# DUF5666 domain-containing protein: nanobody variants

Target, the DUF5666 domain-containing protein from the Cyanobacteriota/Melainabacteria group: MKNSLKLTAVILFSIFTVNSAPSQNAMEVKPIELVNNPAVYLNKDVKMSAQFDKFSTLGLDYKKAFRDSKDYISVLIKRPDVNKEYTIPLSELKLILKREAAEKLLDIESGDRVQIVGKVFSTALNDPWVDVTELKNLDPDKKKDLDEDTDL

Starting nanobody, the first parent sequence: EVQLLESGGGLVQPGGSLRLSCAASGRYLSLYTLGWFRQAPGKGREFVATISFLSRTTYYGDSVKGRFTISRDNSKNTAYLQMNSLRAEDTAVYYCAASVNDGEPLRHPEGYDYWGQGTQVTVSS

Structures and binding changes here come from a structure prediction model, and nothing has been measured in the lab. Residues are numbered sequentially along each chain, not by an antibody scheme.

## Tyr32His and Val100Asn

Tyr32, in CDR1 of the nanobody, hydrogen-bonds to the target's Glu103, on a helix. Val100, in CDR3, lies against target residues Ser69, Lys70 and Arg99, and its backbone hydrogen-bonds to Arg99. This variant puts His at 32 and Asn at 100.

The modelled interaction gets much weaker, and the parent sequence stays as it is. The model finds no placement it trusts, so there are no new contacts to read. One likely factor is that Asn swaps an apolar side chain for a polar one where Val100 was packed, but the two substitutions are not separated.

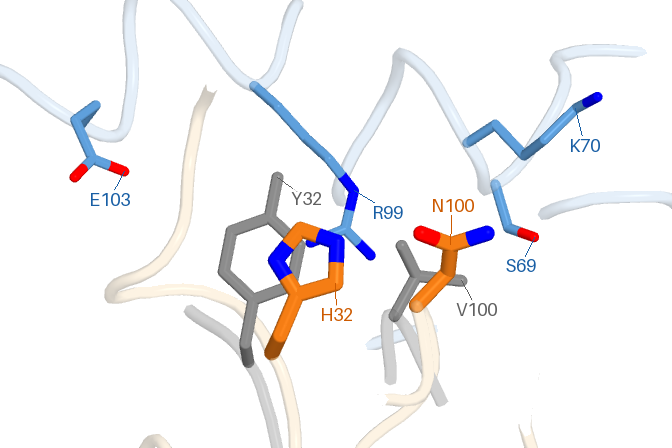
Close-up of Tyr32His and Val100Asn, with the old side chains in gray, the new ones in orange and target residues Ser69, Lys70, Arg99 and Glu103 in blue. Each close-up shows one of several predicted models, with close polar atoms joined by dashes; a bond that most other predictions lack is treated as absent in the text.

## Arg27Phe and Asp113Thr

Both substitutions remove a charge. Arg27 in CDR1 forms a salt bridge with the target's Glu103, and Asp113 in CDR3 forms one with the target's Lys70. Phe brings an aromatic ring to the first site, and Thr a small, neutral side chain to the second.

With both in place, the modelled interaction becomes much weaker and the parent is kept. The predicted pose is again too uncertain to show what Phe27 or Thr113 does. The probable reason is the loss of two charge pairs, since neither new side chain can form a salt bridge.

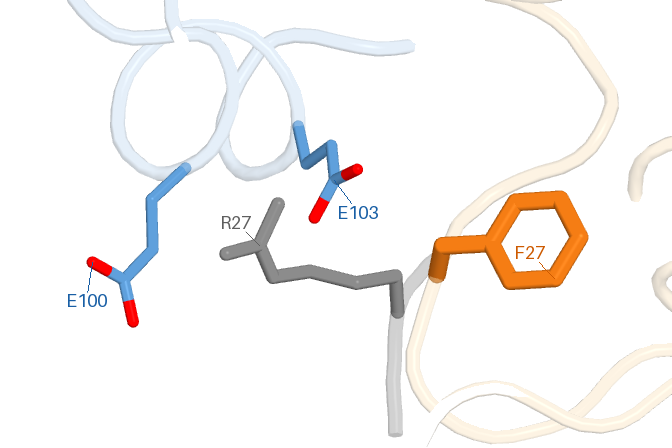
Close-up of Arg27Phe beside target residues Glu100 and Glu103.

## Val100Thr and Asp102Asn

Val100 is tried again, this time as Thr, which has nearly the same size but carries a hydroxyl. Asp102, also in CDR3, makes only slight contact with the target's Thr57, and Asn removes its negative charge.

The result is a much weaker modelled interaction, so neither substitution is carried forward. No reliable new contacts emerge. Thr100 is more polar than Val in a packed spot, which may matter, though the change at 102 could contribute as well.

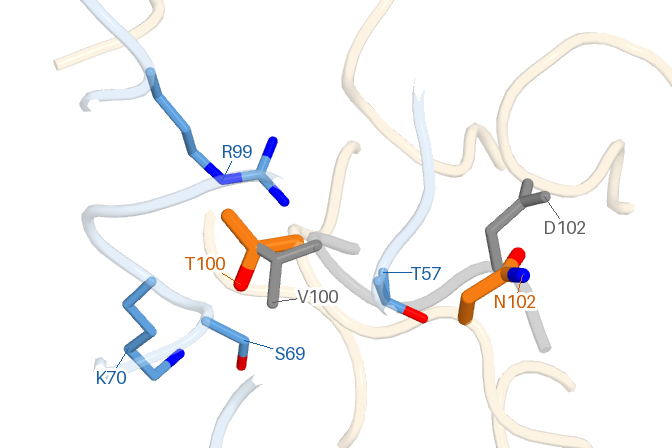
Close-up of Val100Thr and Asp102Asn, with target residues Thr57, Ser69, Lys70 and Arg99.

## Tyr28Thr, Tyr32Asp and Asp102Gln

Tyr28 in CDR1 rests on target residues Glu103, Lys104 and Leu106. Here it becomes the much smaller Thr. Tyr32, the hydrogen-bond partner of Glu103, becomes Asp, and Asp102, close to Thr57, becomes the neutral Gln.

This variant is predicted to bind more weakly, by a plain margin, and the parent sequence does not change. Its pose is not dependable enough to assign contacts. A sensible inference is that Asp32 places a negative charge near the negative Glu103, but the loss cannot be pinned on one of the three positions.

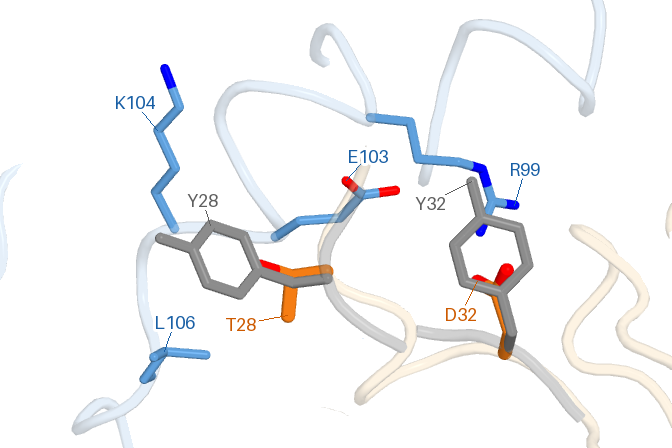
Close-up of Tyr28Thr, Tyr32Asp and Asp102Gln, with the variant laid onto the earlier design's pose and target residues Arg99, Glu103, Lys104 and Leu106 drawn.

## Ser30Met, Leu31Val and Val100Ala

Leu31 in CDR1 fits among the target's Phe55, Ile73, Ala102 and Glu103, and its backbone hydrogen-bonds to Arg99. Val trims it, and Ala trims Val100. At position 30, where Ser only grazes Glu103 and Leu106, Met adds length and apolar surface.

The modelled interaction drops sharply, and the parent stays in place. Once more the model does not commit to a binding pose. The smaller side chains at 31 and 100 probably fill their sites less well, and any benefit from Met30 would be hidden by them.

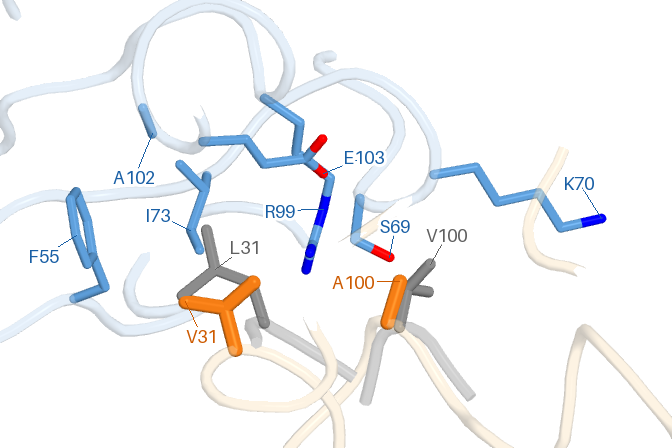
Close-up of Leu31Val and Val100Ala, with target residues Phe55, Ser69, Lys70, Ile73, Arg99, Ala102 and Glu103.

## Ser30Leu and Leu54Ser

Position 30 now receives Leu in place of the Ser that lightly meets Glu103 and Leu106. In CDR2, Leu54, which has only marginal contact with the target's Phe55, becomes the small, polar Ser.

The modelled interaction gets stronger, and both substitutions pass into the new parent sequence. Leu30 now lies against Glu103 and Leu106, while Ser54 sits lightly by Lys54 and Phe55. The neighboring Phe53 gains contact with Phe55, although Tyr32 loses its hydrogen bond to Glu103. Added apolar contact between Leu30 and Leu106 is a likely contributor, but the share owed to Ser54 is unknown.

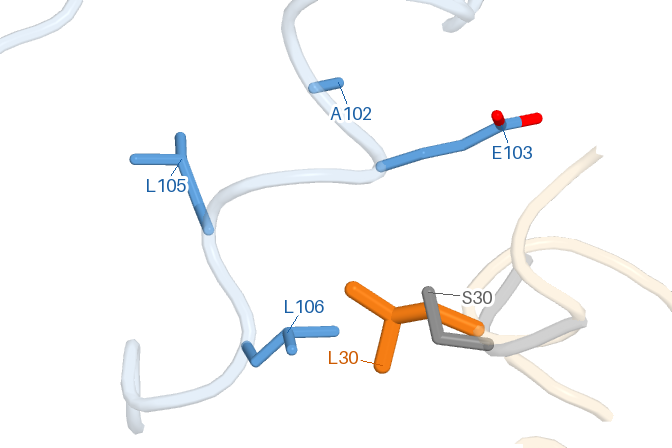
Close-up of Ser30Leu, with target residues Ala102, Glu103, Leu105 and Leu106.

## Leu34Val, Ser52Asp and Asn101Ser

These three positions have little to do with the target directly. Leu34 in CDR1 and Ser52 in CDR2 make no lasting contact with it, and Asn101 in CDR3 just brushes Thr57 and Ser69. They become Val, Asp and Ser.

Together they make the modelled interaction much stronger, and all three join the parent. None of the new side chains holds a lasting contact with the target. The gains are next door: Phe53 reaches Ser56, the Ser54 side chain hydrogen-bonds to the backbone of Phe55, and Asp102 hydrogen-bonds to Ser56. The effect therefore looks indirect, and the contacts do not show which substitution produces it.

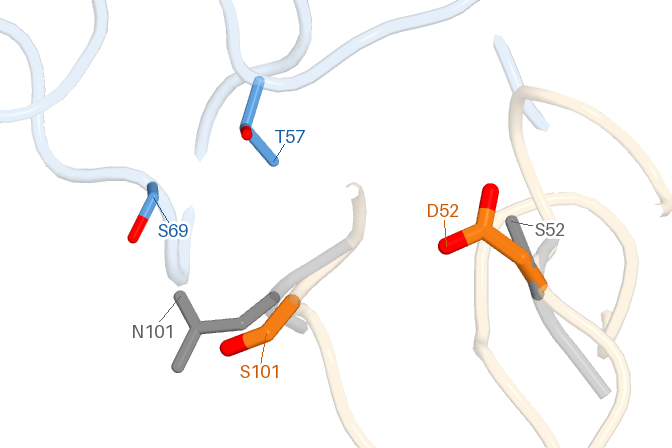
Close-up of Ser52Asp and Asn101Ser near target residues Thr57 and Ser69.

## Leu31Arg and Ser54Ile

In the current parent, Leu31 is packed among Phe55, Ile73, Arg99, Ala102 and Glu103. Arg makes this side chain long and positively charged. Ser54, whose side chain hydrogen-bonds to the backbone of Phe55, becomes the apolar Ile.

The predicted binding is much weaker, and the parent sequence is retained. The new side chains cannot be placed with confidence. Arg31 brings a charge into a largely apolar site that also contains the positive Arg99, a plausible source of trouble, while Ile54 cannot make the serine's hydrogen bond.

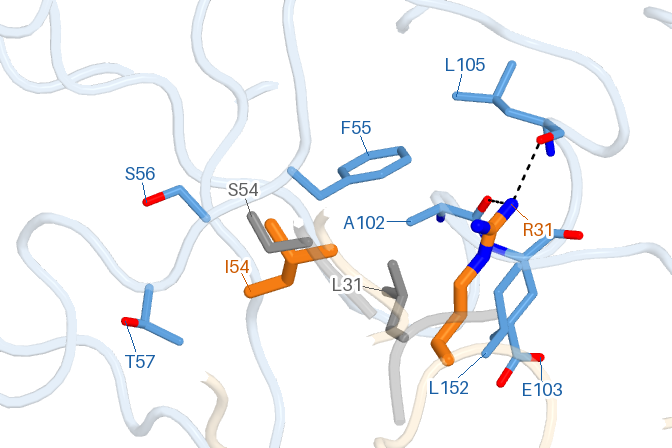
Close-up of Leu31Arg and Ser54Ile, with target residues Phe55, Ser56, Thr57, Ala102, Glu103, Leu105 and Leu152.

## Tyr28His and Tyr32Phe

Two CDR1 tyrosines change. Tyr28 lies against Glu103 and Leu106, and His offers a smaller ring. Tyr32 has had no settled contact with the target since it lost its hydrogen bond to Glu103, and Phe simply removes its hydroxyl.

The pair gives a stronger modelled interaction and becomes part of the parent. His28 keeps its contact with Leu106 but not the one with Glu103, and Phe32 comes just within reach of Glu103. These small shifts do not really explain the gain. Perhaps Phe32 helps by not burying a hydroxyl that has no partner.

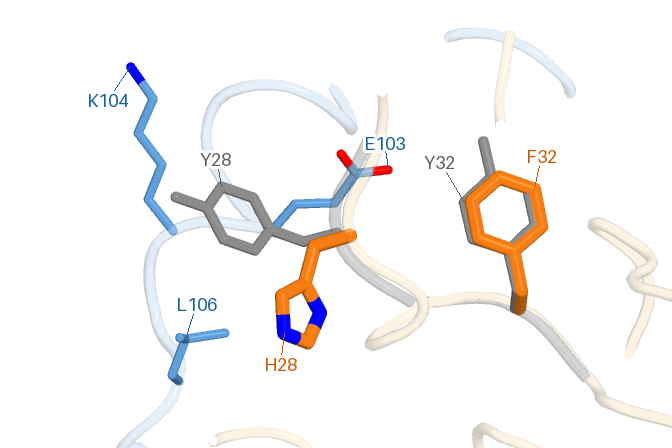
Close-up of Tyr28His and Tyr32Phe, with target residues Glu103, Lys104 and Leu106.

## Ser54Ile and Arg56Leu

Ile returns at position 54, again replacing the Ser whose side chain hydrogen-bonds to the backbone of Phe55. Arg56, also in CDR2, has no stable contact with the target, and Leu removes its charge.

The modelled interaction weakens greatly, and the parent remains unchanged. This time the new contacts are visible. Ile54 leans on Ser56, and Leu56 still makes no steady contact. Arg27 now touches Glu100, but Phe53 loses Phe55, and Asp102 loses its hydrogen bonds to Ser56 and to the backbone of Thr57. The likely cause is that apolar Ile cannot replace the hydrogen bond made by Ser54.

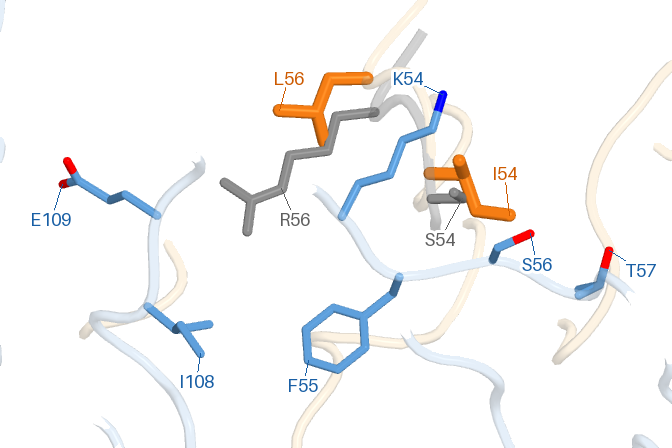
Close-up of Ser54Ile and Arg56Leu, with target residues Lys54, Phe55, Ser56, Thr57, Ile108 and Glu109.

## Leu31Phe and Phe32Thr

Leu31, held among Phe55, Ile73, Arg99, Ala102 and Glu103, becomes the bulkier, aromatic Phe. Its neighbor Phe32, only lightly in touch with Glu103, becomes the small, polar Thr.

A much weaker modelled interaction follows, and the parent is kept. The model offers no firm view of either new side chain. Phe31 stays apolar, so size or shape may be the problem there, though Thr32 could be responsible too.

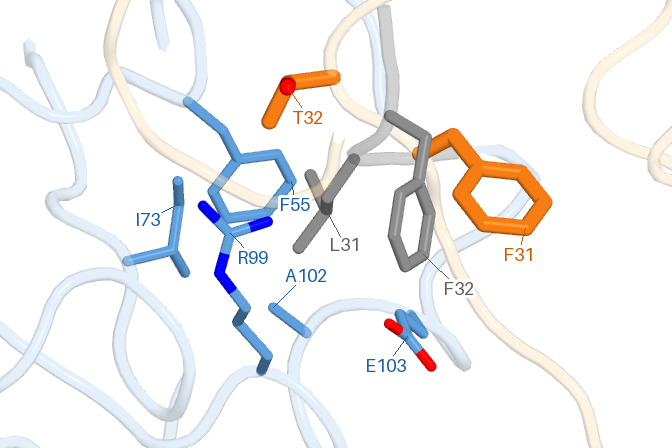
Close-up of Leu31Phe and Phe32Thr, with the variant laid onto the earlier design's pose and target residues Phe55, Ile73, Arg99, Ala102 and Glu103 drawn.

## Leu31Gln, Phe32Leu and Arg56His

Gln at 31 has roughly the length of Leu but ends in a polar amide, in the same site beside Phe55 and Ile73. Phe32, near Glu103, loses its ring to Leu, and Arg56, which has no settled contact, becomes His.

Predicted binding falls a long way, and none of the three is carried forward. Their contacts cannot be read with confidence. Burying the polar Gln31 among apolar neighbors is a reasonable suspect, but not an isolated one.

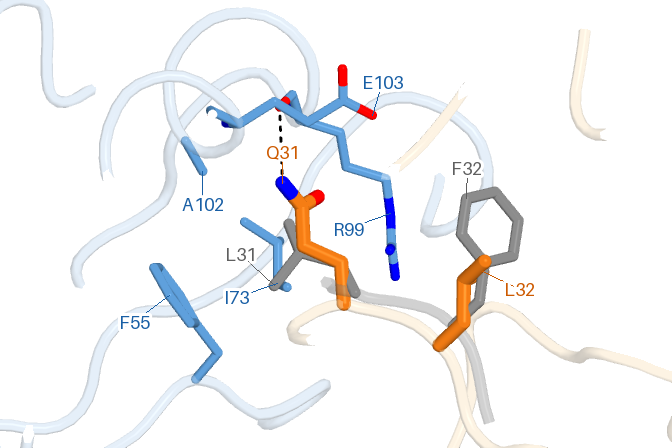
Close-up of Leu31Gln and Phe32Leu, with target residues Phe55, Ile73, Arg99, Ala102 and Glu103.

## Leu31Asp and Arg56Tyr

Here the side chain at 31 becomes short and negatively charged, in place of the Leu that contacts Phe55, Ile73, Arg99, Ala102 and Glu103. Arg56, without a steady target contact, becomes the aromatic Tyr.

The modelled interaction is much weaker again, and the parent sequence stands. The pose is unresolved. Asp31 would put a charge among apolar side chains and close to the negative Glu103, which probably costs more than nearby Arg99 can repay.

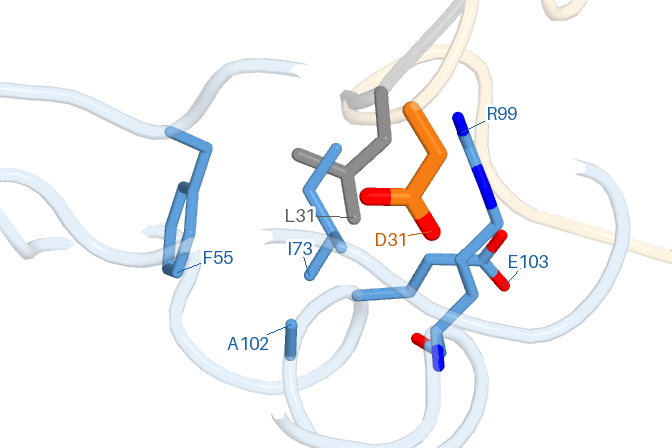
Close-up of Leu31Asp, with the variant laid onto the earlier design's pose and target residues Phe55, Ile73, Arg99, Ala102 and Glu103 drawn.

## Arg27Glu, Leu30Trp and Leu31Ile

Three CDR1 positions change together. Arg27, in a salt bridge with Glu103, has its charge reversed by Glu. Leu30, lying on Glu103 and Leu106, becomes the large, aromatic Trp. Leu31 becomes Ile, an isomer with its branch closer to the backbone.

The outcome is a much weaker modelled interaction, with no change to the parent. The binding pose shifts. Trp30 meets Phe55 and Leu106, His28 gains Glu103, and Ile31 keeps Phe55, Ile73 and Arg99 but loses Ala102 and Glu103. Glu27 now sits close to Glu103, and repulsion between these like charges is the plainest likely reason.

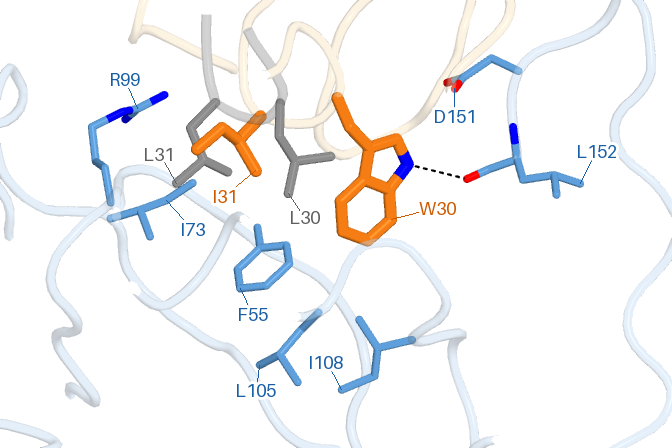
Close-up of Leu30Trp and Leu31Ile, with target residues Phe55, Ile73, Arg99, Leu105, Ile108, Asp151 and Leu152.

## Phe32Tyr and Phe53Pro

Phe32Tyr restores the hydroxyl at a position that now only skims Glu103. Phe53 in CDR2 lies across the target's Phe55, Ser56, Thr57 and Ile73, and Pro replaces its aromatic ring with a small, rigid side chain.

The modelled interaction suffers a large loss, and the parent sequence carries on unaltered. No trustworthy contacts replace the old ones. Pro53 lacks the broad aromatic surface of Phe, which probably matters, though Tyr32 is not ruled out.

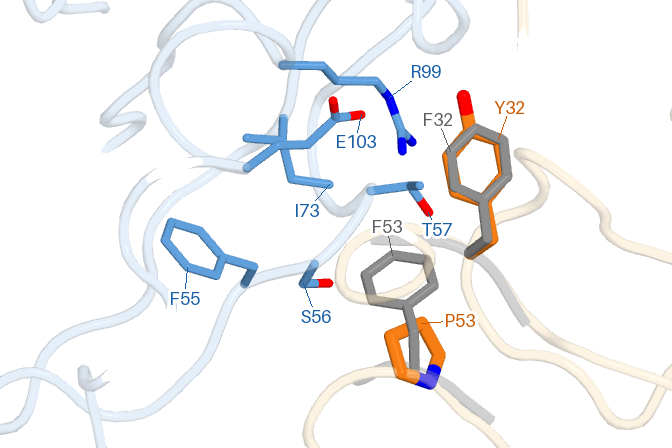
Close-up of Phe32Tyr and Phe53Pro, with the variant laid onto the earlier design's pose and target residues Phe55, Ser56, Thr57, Ile73, Arg99 and Glu103 drawn.

## Ser54Arg, Arg56Glu and Asp102Tyr

Ser54, hydrogen-bonded through its side chain to the backbone of Phe55, becomes the long, positive Arg. Arg56, with no steady contact, becomes Glu. Asp102, which hydrogen-bonds to Ser56 and to both the side chain and backbone of Thr57, becomes Tyr.

Predicted binding is much weaker, and the parent is left as it was. Tyr102 still hydrogen-bonds to Ser56 and Thr57 and lies against both, but it loses the backbone of Thr57. Phe53 loses Phe55, and Leu31 loses Arg99. Arg54 is pressed against the target's Lys54, so repulsion between two positive charges is a likely part of the cost.

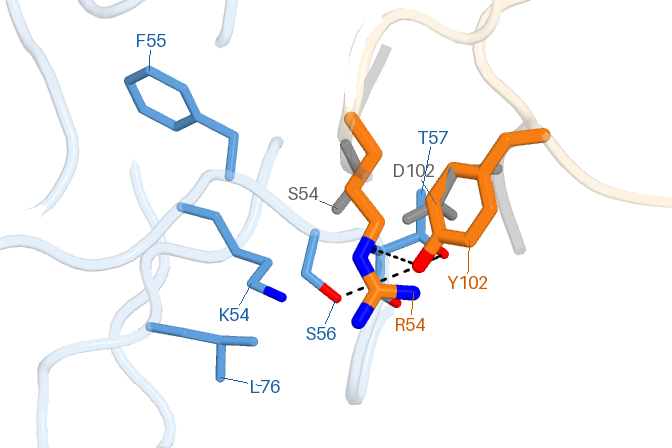
Close-up of Ser54Arg and Asp102Tyr, with target residues Lys54, Phe55, Ser56, Thr57 and Leu76.

## Leu30Ser, Ser54Asn and Val100His

Leu30, resting on Glu103 and Leu106, goes back to the original Ser. Ser54 becomes Asn, which is still polar but larger. Val100, lying on Lys70 and Arg99 with a backbone hydrogen bond to Arg99, becomes His.

The modelled interaction gets much weaker, so the parent stays. His100 keeps all the contacts of Val100, so they do not account for the loss. Ser30 only grazes Glu103 and Leu106, and Asn54 touches the strand lightly without the serine's hydrogen bond. Asp102 also loses hydrogen bonds to Ser56 and the backbone of Thr57. Less apolar contact at 30 is a probable factor.

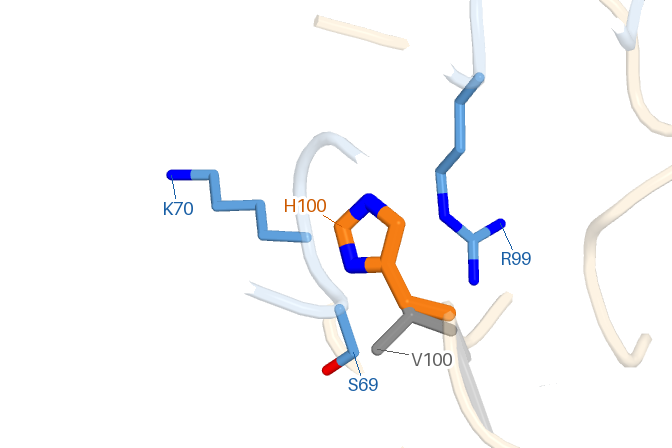
Close-up of Val100His, with target residues Ser69, Lys70 and Arg99.

## The best design

The last parent sequence is the best overall. It differs from the start by Tyr28His, Ser30Leu, Tyr32Phe, Leu34Val, Ser52Asp, Leu54Ser and Asn101Ser, and its modelled interaction is much stronger than that of the starting nanobody.

Best design: EVQLLESGGGLVQPGGSLRLSCAASGRHLLLFTVGWFRQAPGKGREFVATIDFSSRTTYYGDSVKGRFTISRDNSKNTAYLQMNSLRAEDTAVYYCAASVSDGEPLRHPEGYDYWGQGTQVTVSS

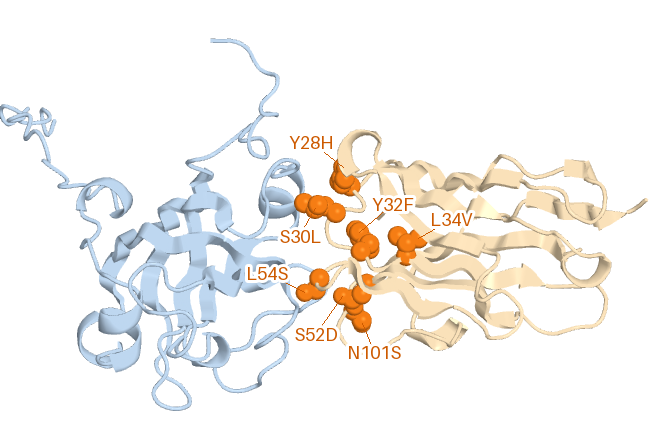
The whole complex, with the target in pale blue, the nanobody in pale orange and the side chains that differ from the start shown as orange spheres.

## What this target wants from a binder

Every variant combines substitutions, so these lessons are what the predictions favor, not proven effects of single residues.

The center of the interface is Leu31, set among Phe55, Ile73, Arg99, Ala102 and Glu103 of the target. Val, Ile, Phe, Gln, Arg and Asp all appear there only in weaker variants, which favors keeping Leu and avoiding charge, polarity or even a modest change of shape. Beside it, Leu30 suits the apolar Leu106. Ser and Trp at 30 occur in weaker variants, as does Met, though Met was tried only alongside cuts at 31 and 100.

Glu103 favors a positive partner. Arg27 supplies it, and both Phe and Glu at 27 accompany large losses. At 28, His is part of a gain and Thr part of a loss. Phe is the favored residue at 32, for reasons the contacts leave unclear.

Along the target's strand at Phe55 and Ser56, the predictions favor a broad aromatic at 53 and a small Ser at 54, whose side chain can hydrogen-bond to the backbone of Phe55. Ile, Arg and Asn at 54 all come with losses, and a positive charge there meets Lys54. Asp102 is best kept for its hydrogen bonds to Ser56 and Thr57, as Asn, Gln and Tyr all appear in weaker variants.

Val100 should also stay, since Asn, Thr, Ala and His each accompany a loss, even though His keeps the same contacts. Finally, positions with little or no target contact still deserve attention: the changes at 34, 52 and 101 together bring a large predicted gain, apparently by helping their neighbors meet the target.